Student: The target is an outer membrane lipoprotein BamD-like domain-containing protein from Nitrospirota: MLSASQGWQFWNSMGDITSTSDPFKLLNLANEFDRAGVLTYAIELYIKILDQYPDTLEAVAARLAVFLIAKRYENEGNKETAISLVRKVTVIANENC

The starting antibody Fv, numbered sequentially along each chain, is: VH: QVQLQESGPGLVKPSETLSLTCTVSGFEVIFYPLHWVRQAPGKGLEWLGVIGVTGITNYNTPFTSRLTISVDTSKNQFSLKLSSVTAADTAVYYCARDKRSAFDHWGQGTLVTVSS VL: EIVLTQSPDFQSVTPKEKVTITCRASQSVKNYLHWYQQKPDQSPKLLIKHASTLESGIPSRFSGSGSGTDFTLTINSLEAEDAATYYCQQTKGSLLTFGQGTKLEIK

Folding the sequences together gives this model.
């Protein structure tokens, strides 16, 4: 299980996977981070999918995943983070239309 | 209008820390990965590192021990600190925005000279 | 590390001629290859993204082609204002790299 303080080192060691042009592999990695509770890395990868592969099923899944994370933050009382995530997804969608 | 603007001291002494700030307007720093790139006089472009939308960083290999990139969301800025500088670090430093992996907007650049 | 090698390093060109600049990657970068123009004392400017997509506002005389390891930037009727240094950049790897640059001058 990755902690936030250890995530930078793990992110760098995962360079082959995180640098792939395969949105399916990126989504799987993002889902692994999400399942492990390392939400900053999951969100980073989901946003990367939305930005770089906007016309894919993986982008649809990533958008849903970010909205679910935002809903979780809202339920935990962290409305500022939830709003920020929704705004990130919205800005990316508008810039890729 | 998307704009990026580098600022900081133009002269830094050897062994000290080079510190630069990129002020961003027309978008918020949390929406795009943001990069630092440098160019020594008469030389090509050298990528230094990136800070992602969640604050995760990745640095070019020669700089992993000396480089820190950070973001200040309240000021809409991100910054670079490069420690233990030598004359080899004399360069024009650019900040740039990453959109779909391409650097679509760059700052004007700021020259930093490392000299006694 | 993915090394990008541009060719030629320097070219002096007559206006209205077609100019071709090549970029070769040491391993496949698929289409994560971008081209930038840098005029003297200016910051780089994005010309072509993802090997072949022209950036908004860039004249149509610029085009890009290639995939994998071999890429070409073409200026199809050189203008005087195109005198600059051109860089390719790969963003496939986690460590981003630029080519060494190609300087174009006008005869």
């Amino acid at each position: 299980m990755l902690s936030a303080s250890q995530g930078w080192q793990f992110w760098n060691s995962m360079g082959d996977i995180t640098s792939t042009s395969d949105p399916f592999k990126l989504l799987n990695l993002a889902n692994e981070f999400d399942r492990a509770g390392v939400l900053t890395y999951a969100i980073e990868l989901y946003i990367k999918i939305l930005d770089q592969y906007p016309d894919t099923l993986e982008a649809v899944a990533a958008r849903l995943a970010v909205f679910l994370i935002a809903k979780r933050y809202e339920n935990e009382g962290n409305k500022e983070t939830a709003i920020s995530l929704v705004r990130k997804v919205t800005v990316i969608a508008n810039e890729n239309c | 209008q998307v704009q990026l603007q580098e600022s900081g001291p133009g002269l830094v002494k050897p062994s000290e820390t080079l510190s630069l700030t990129c002020t961003v307007s027309g978008f918020e720093v949390i929406f795009y990965p943001l990069h630092w790139v440098r160019q020594a006089p008469g030389k090509g472009l050298e990528w230094l590192g990136v800070i992602g939308v969640t604050g995760i960083t990745n640095y070019n290999t020669p700089f992993t021990s000396r480089l820190t990139i950070s973001v200040d969301t309240s000021k809409n800025q991100f910054s670079l600190k490069l420690s233990s500088v030598t004359a080899a670090d004399t360069a024009v430093y650019y900040c740039a925005r990453d959109k779909r992996s391409a650097f679509d907007h760059w700052g004007q650049g700021t020259l930093v000279t490392v000299s006694s | 590390e993915i090394v990008l090698t541009q060719s030629p390093d320097f070219q002096s060109v007559t206006p209205k001629e077609k100019v071709t600049i090549t970029c070769r990657a040491s391993q496949s970068v698929k289409n994560y290859l971008h081209w930038y123009q840098q005029k003297p004392d200016q910051s780089p400017k994005l010309l072509i993204k993802h090997a072949s997509t022209l950036e908004s506002g860039i004249p149509s005389r610029f085009s890009g082609s290639g995939s994998g390891t071999d890429f070409t930037l073409t200026i199809n009727s050189l203008e005087a204002e195109d005198a600059a240094t051109y860089y390719c950049q790969q963003t496939k790897g986690s460590l981003l790299t630029f080519g060494q640059g190609t300087k174009l001058e006008i005869k």

Tutor: All the complexes are computer models, so every binding outcome is a prediction rather than a measurement.

Student: The first step combines heavy F31L and K99N. Phe31 rests against target Arg87, Lys88 and Val91, while Lys99 forms a salt bridge with target Glu95. What happens?

Tutor: The variant is predicted to bind far worse, so the starting design remains our template, the best so far. The model cannot place the variant reliably. Losing the charge pair may contribute, but the mutations are not tested separately.

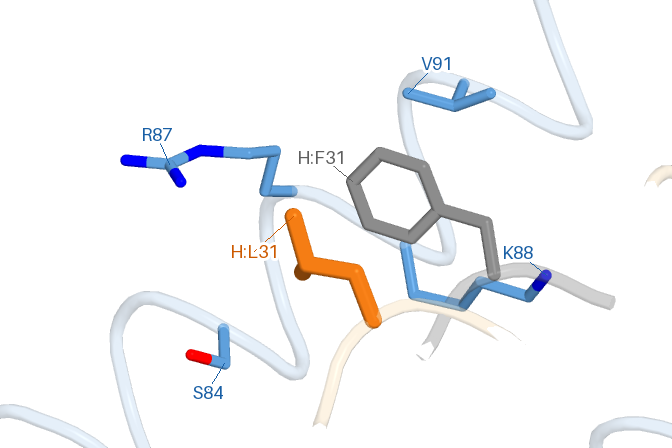
Heavy F31L near target Arg87, Lys88 and Val91, with the old side chain gray, the new one orange and target residues blue. Dashes in these pictures mark polar contacts in a single prediction; the text follows the consensus of the predictions, so the two can differ.

Student: What about heavy I30R with light Y32S? Ile30 touches target Lys88, and Tyr32 lies against target Ser21 and Tyr53, hydrogen bonding to the latter.

Tutor: By the model, this pair is much less likely to bind. No dependable pose emerges, though an arginine beside target Lys88 could bring charge repulsion.

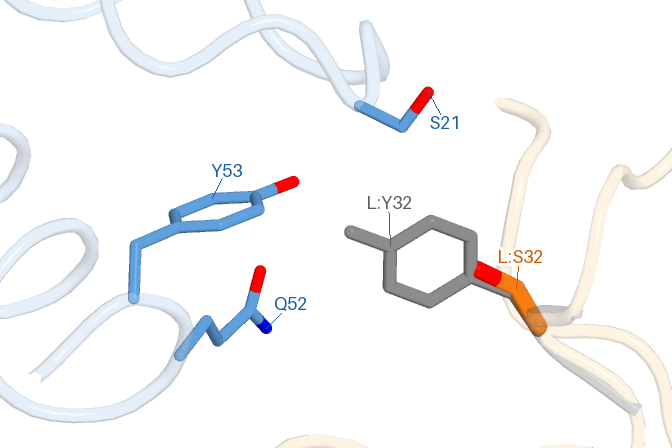
Light Y32S, overlaid on the template's pose, near target Ser21, Gln52 and Tyr53.

Student: Next come heavy I30G and S101N. Ile30 contacts target Lys88, while Ser101 only grazes target Asp51 and Gln52.

Tutor: Together they are predicted to improve binding, and both enter the template. The Gly30 backbone hydrogen bonds to target Lys88, as does that of heavy Val53, and Asn101 settles against target Gln52. Heavy Tyr32 also gains contact with target Glu95, and light Tyr32 with target Thr20. Removing bulk may let the backbone approach, although either mutation could supply the benefit.

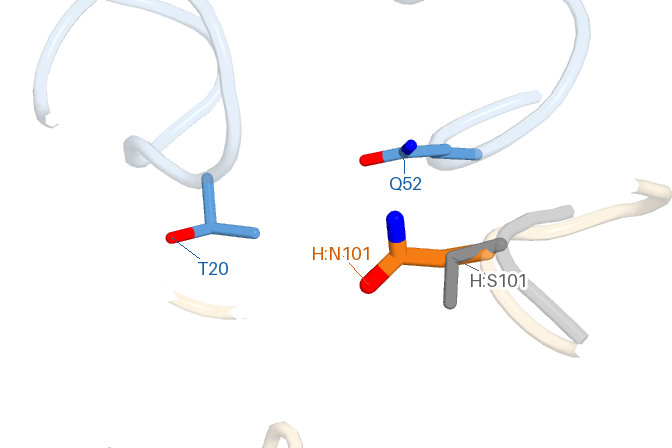
Heavy S101N with target Thr20 and Gln52.

Student: How does light K92Y fare? In this template, Lys92 has a salt bridge to target Asp16 and a backbone hydrogen bond to target Ser19.

Tutor: It is predicted to weaken binding, so lysine stays. Tyrosine merely brushes target Gly15 and Asp16, and its neutral ring is probably a poor substitute for a positive charge beside aspartate.

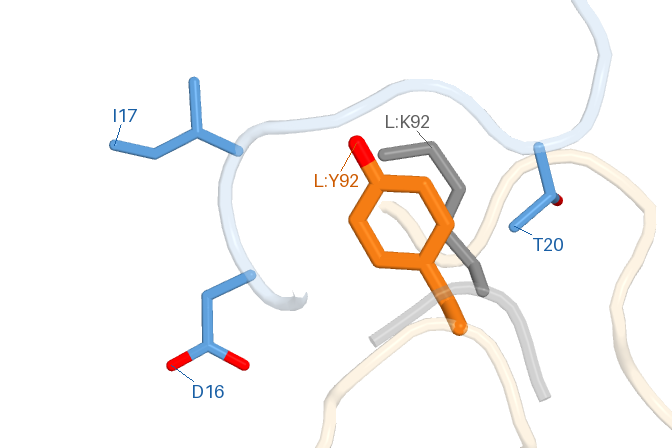
Light K92Y with target Asp16, Ile17 and Thr20.

Student: Suppose we take heavy F31V and K99R. Phe31 still meets target Arg87, Lys88 and Val91, and Lys99 pairs with target Glu95.

Tutor: That design is predicted to bind more tightly and becomes the template. Val31 nestles against target Val91 and Ile92, while Arg99 hydrogen bonds to target Asn96 and the Glu95 backbone. Heavy Tyr32 gains target Asp51, although heavy Thr54 loses its bond to the target Thr40 backbone and light Tyr32 leaves target Thr20. Valine plausibly suits the helix's hydrophobic patch, and arginine its polar groups, but their effects cannot be separated.

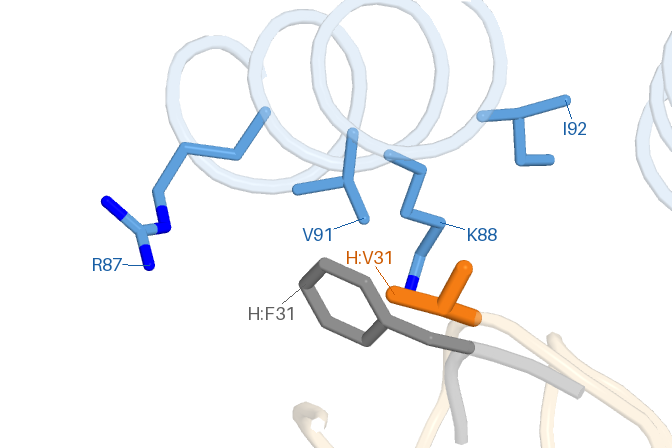
Heavy F31V with target Arg87, Lys88, Val91 and Ile92.

Student: And heavy D98E? Asp98, in CDR-H3, has no persistent target contact in the template.

Tutor: This mutation is predicted to strengthen binding and is carried forward. Glu98 only skims target Gln52, which explains little. The effect may be indirect, since heavy Tyr32 now reaches target Ile92 and heavy Thr54 regains its bond to the target Thr40 backbone.

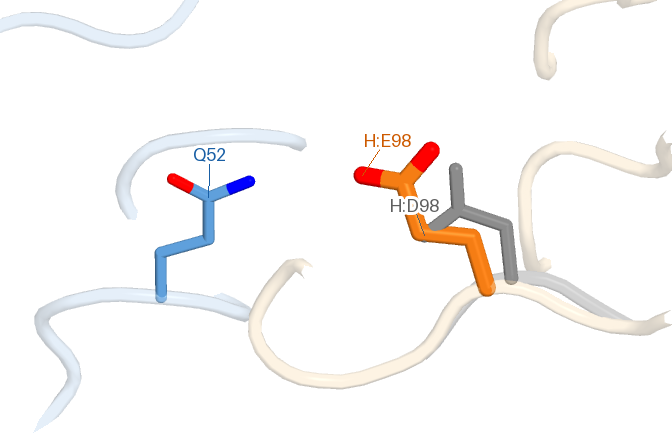
Heavy D98E with target Gln52.

Student: The next step pairs heavy V53R with light L95T. Val53 touches target Glu44 and Ile47, its backbone bonding to Glu44. Leu95 makes no lasting target contact.

Tutor: The pair is predicted to bind worse and is set aside. Arg53 keeps the backbone bond and the Ile47 contact, adding a backbone bond to target Lys88 and a salt bridge to target Asp51. Light Thr95 stays unengaged, and heavy Ile56 loses target Thr40. Accommodating arginine may cost more than its new bonds repay.

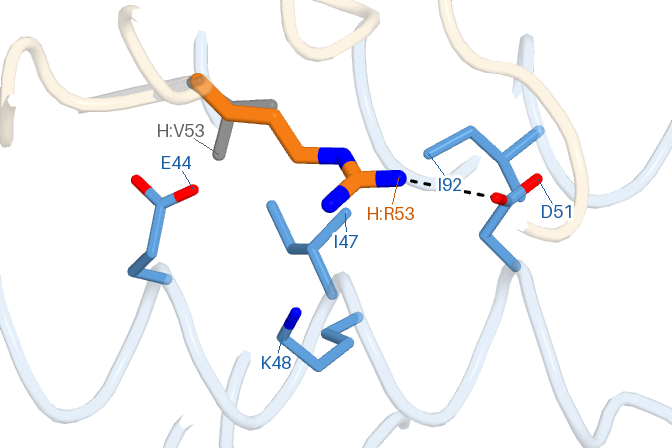
Heavy V53R with target Glu44, Ile47 and Asp51.

Student: What of heavy V31Y and G55N? Val31 sits against target Val91 and Ile92, and Gly55 hardly reaches target Glu44.

Tutor: They are predicted to impair binding, leaving the template unchanged. Tyr31 meets target Arg87, Lys88 and Val91, as phenylalanine does, while Asn55 remains marginal. Giving up target Ile92 may be part of the cost.

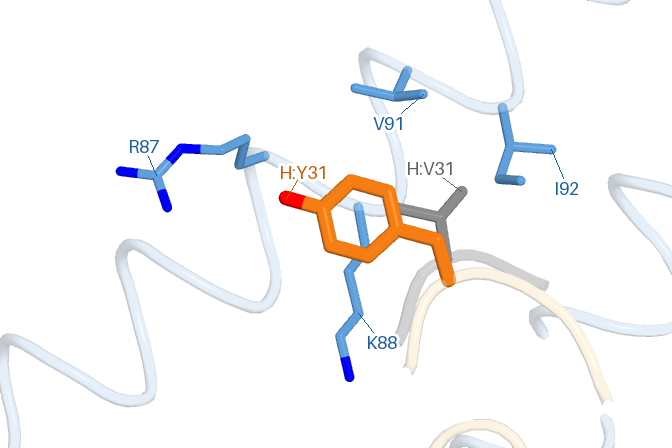
Heavy V31Y with target Arg87, Lys88, Val91 and Ile92.

Student: Now consider heavy G30W with V31F, replacing that same valine and the glycine whose backbone bonds to target Lys88.

Tutor: This variant is predicted to bind more weakly. Trp30 keeps the bond and leans on target Ser84 and Lys88, and Phe31 returns to target Arg87, Lys88 and Val91. Despite gains elsewhere, heavy positions 31 and 32 both lose target Ile92, suggesting that large rings shift CDR-H1 off that patch.

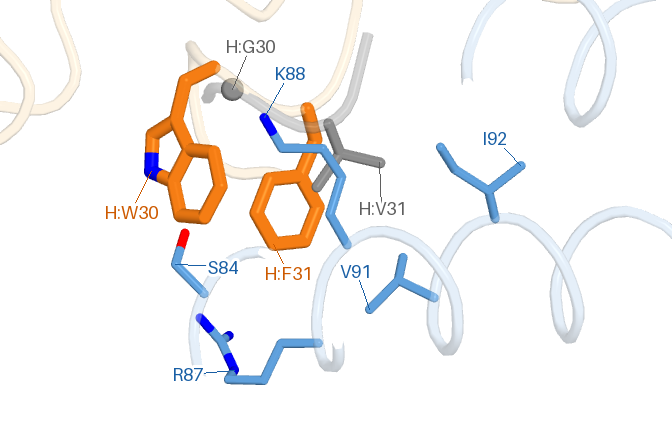
Heavy G30W and V31F with target Ser84, Arg87, Lys88, Val91 and Ile92.

Student: What does heavy I56T do alone? Ile56 lies against target Thr40 and Tyr41.

Tutor: By the model, it makes the antibody less likely to bind. Thr56 keeps target Tyr41 and hydrogen bonds to Glu44, but loses Thr40. Isoleucine's larger nonpolar surface seems worth more than the added bond.

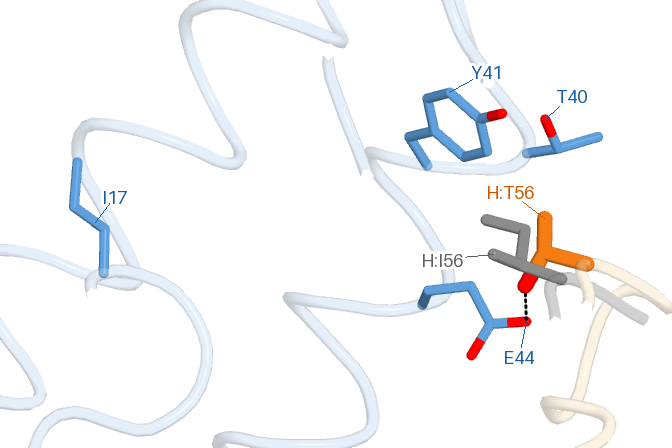
Heavy I56T with target Thr40, Tyr41 and Glu44.

Student: And heavy G52S, where glycine makes only glancing contact with target Glu44?

Tutor: It is predicted to weaken binding greatly. Ser52 hydrogen bonds to Glu44 and the heavy Val53 backbone to target Lys88, but heavy Thr54 loses its bond to the target Thr40 backbone. Even a small side chain may distort CDR-H2 here, though the contacts hardly explain so large an effect.

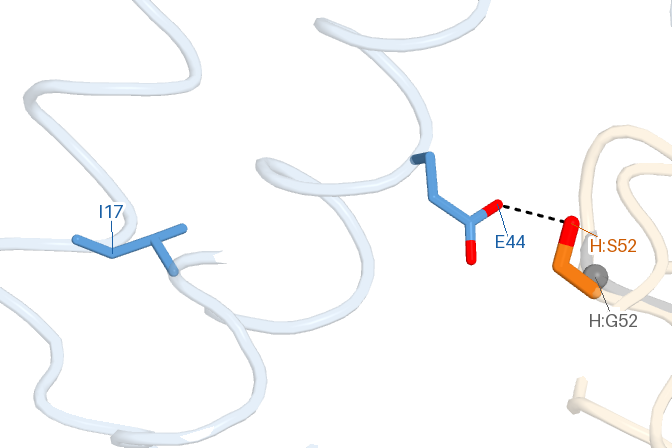
Heavy G52S with target Ile17 and Glu44.

Student: Next are heavy T54K and R99N. Thr54 fits against target Thr40, Ile43 and Glu44, hydrogen bonding to Glu44 and the Thr40 backbone. Arg99 bonds to target Asn96 and the Glu95 backbone.

Tutor: The result is far less likely to bind, by the model, and its placement is uncertain. Lysine may be too long for threonine's niche and asparagine too short to replace arginine.

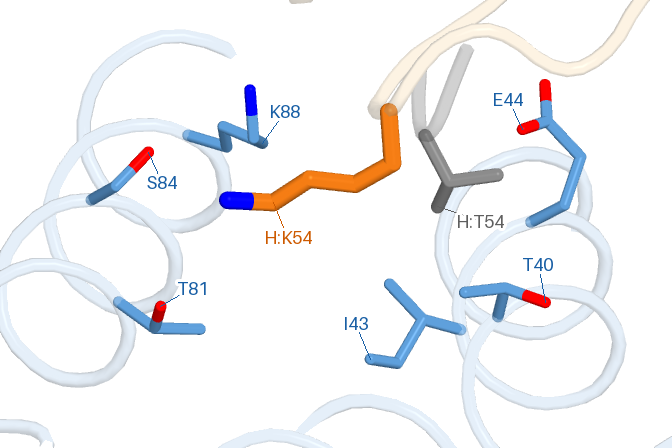
Heavy T54K, overlaid on the template's pose, near target Thr40, Ile43 and Glu44.

Student: How about heavy E28S with R100G? Glu28 just brushes target Arg87, while Arg100 hydrogen bonds to target Asp51 and Asn96.

Tutor: This step is predicted to impair binding. Ser28 gains a hydrogen bond to target Arg87, but Gly100 retains only its own backbone's bond to target Asp51. The missing arginine side chain is a plausible cause.

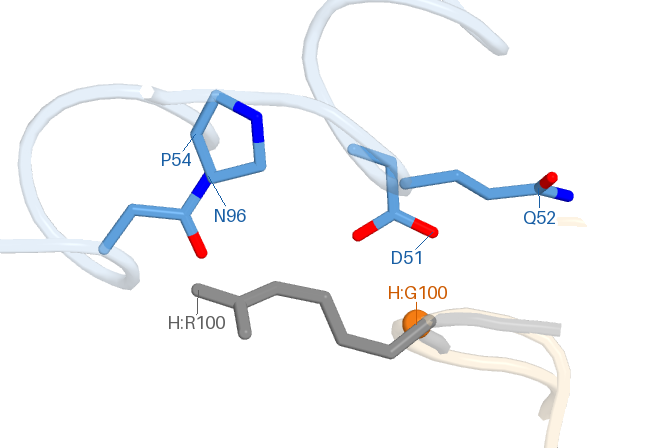
Heavy R100G with target Asp51, Gln52 and Asn96.

Student: Take light Y32N and L96F. Tyr32 touches target Ser21 and bonds to target Tyr53, whereas Leu96 has no consistent target contact.

Tutor: The variant is predicted to bind about as well, and the template stands. Asn32 only grazes target Ser19 and Ser21, and light Phe96 remains unengaged. Light Lys92 gains a backbone bond to target Ser19, perhaps offsetting the lost tyrosine contacts.

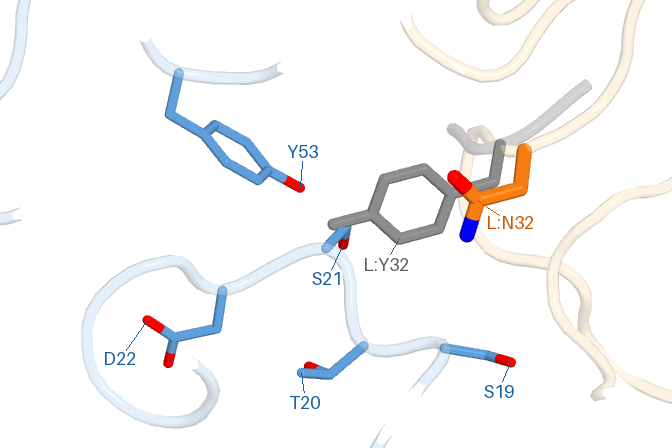
Light Y32N with target Ser19, Ser21 and Tyr53.

Student: What about heavy V31L and V53I? Val31 contacts target Val91 and Ile92, and Val53 contacts target Glu44 and Ile47.

Tutor: That combination is predicted to bind much more weakly. Leu31 trades target Ile92 for Lys88, adding a backbone bond there, while heavy Gly30 loses its own and heavy Tyr32 leaves Ile92. Ile53 keeps target Ile47 and the backbone bond to Glu44, but no longer nestles against Glu44. One or both sites apparently have little room to spare.

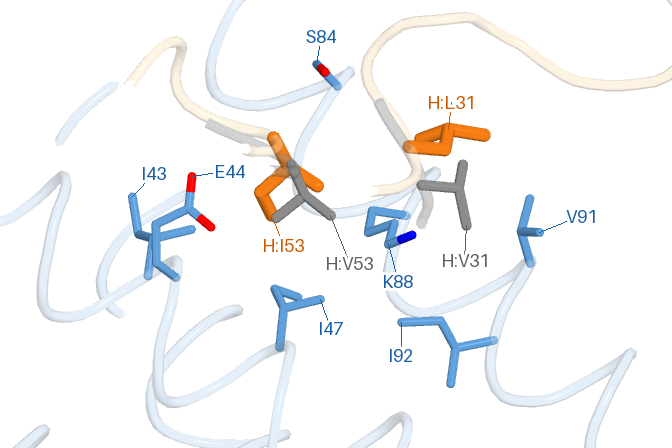
Heavy V31L and V53I with target Glu44, Ile47, Lys88, Val91 and Ile92.

Student: Then heavy R99W with light S94G? Arg99 engages target Glu95 and Asn96, and Ser94 rests on target Gly15.

Tutor: These mutations are predicted to impair binding severely, with no trustworthy pose to inspect. A bulky, uncharged ring probably suits target Glu95 poorly, though losing the serine may also matter.

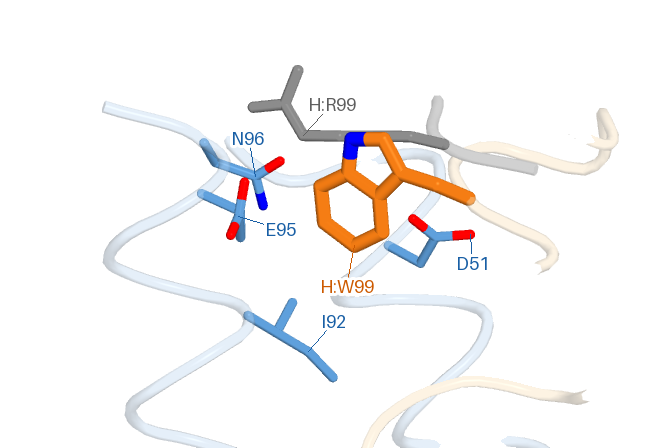
Heavy R99W with target Asp51, Ile92, Glu95 and Asn96.

Student: What if heavy R100G accompanies light Y32N? Arg100 bonds to target Asp51 and Asn96, and Tyr32 meets target Ser21 and Tyr53.

Tutor: The design is predicted to bind worse. Gly100 again keeps only its backbone bond, Asn32 scarcely reaches the target, and heavy Thr54 loses its bond to target Thr40, though light Lys92 bonds to target Ser19. Since light Y32N is tolerated alongside L96F, suspicion falls on removing the arginine.

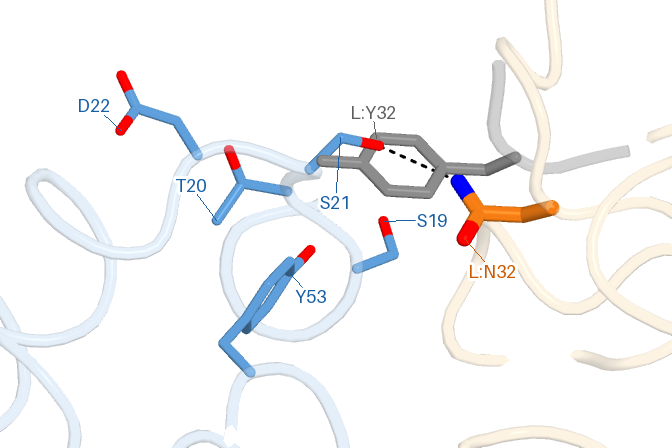
Light Y32N near target Ser19, Thr20, Ser21 and Tyr53.

Student: Which design comes out best overall?

Tutor: The template carrying heavy I30G, F31V, D98E, K99R and S101N, with the light chain unchanged, is predicted to bind far better than the start. Its sequence is: VH: QVQLQESGPGLVKPSETLSLTCTVSGFEVGVYPLHWVRQAPGKGLEWLGVIGVTGITNYNTPFTSRLTISVDTSKNQFSLKLSSVTAADTAVYYCARERRNAFDHWGQGTLVTVSS VL: EIVLTQSPDFQSVTPKEKVTITCRASQSVKNYLHWYQQKPDQSPKLLIKHASTLESGIPSRFSGSGSGTDFTLTINSLEAEDAATYYCQQTKGSLLTFGQGTKLEIK

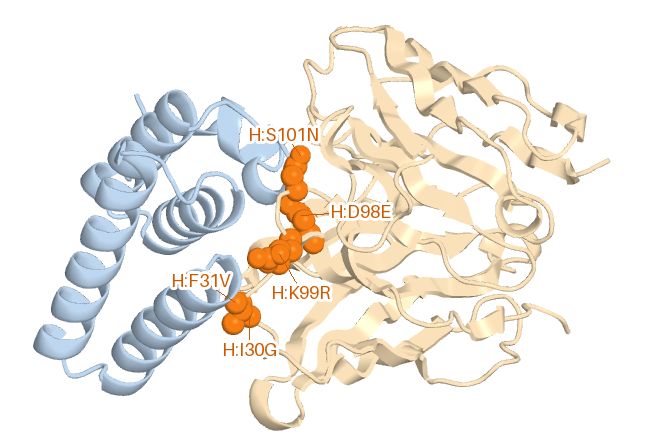
The final complex, with the target pale blue, the binder pale orange and side chains that differ from the start as orange spheres.

Student: So what does this target want from a binder?

Tutor: The predictions favor an interface carried mainly by the heavy chain. In CDR-H1, they prefer compact Gly30 and Val31 against target Lys88, Val91 and Ile92, with heavy Tyr32 alongside. In CDR-H2, they favor tiny Gly52, nonpolar Val53 and Ile56, and hydrogen-bonding Thr54 along the target helix from Thr40 to Ile47. In CDR-H3, they favor Glu98, then long, positive Arg99 and Arg100 facing target Asp51, Glu95 and Asn96, and polar Asn101 beside target Gln52. Light Lys92 is best kept, while light Tyr32 seems more negotiable.

They disfavor extra bulk at heavy 30, 31, 52 and 53, and uncharged replacements at heavy 99 and 100, although most of these preferences rest on paired mutations. An added hydrogen bond or salt bridge is no assurance of better predicted binding when existing contacts are lost.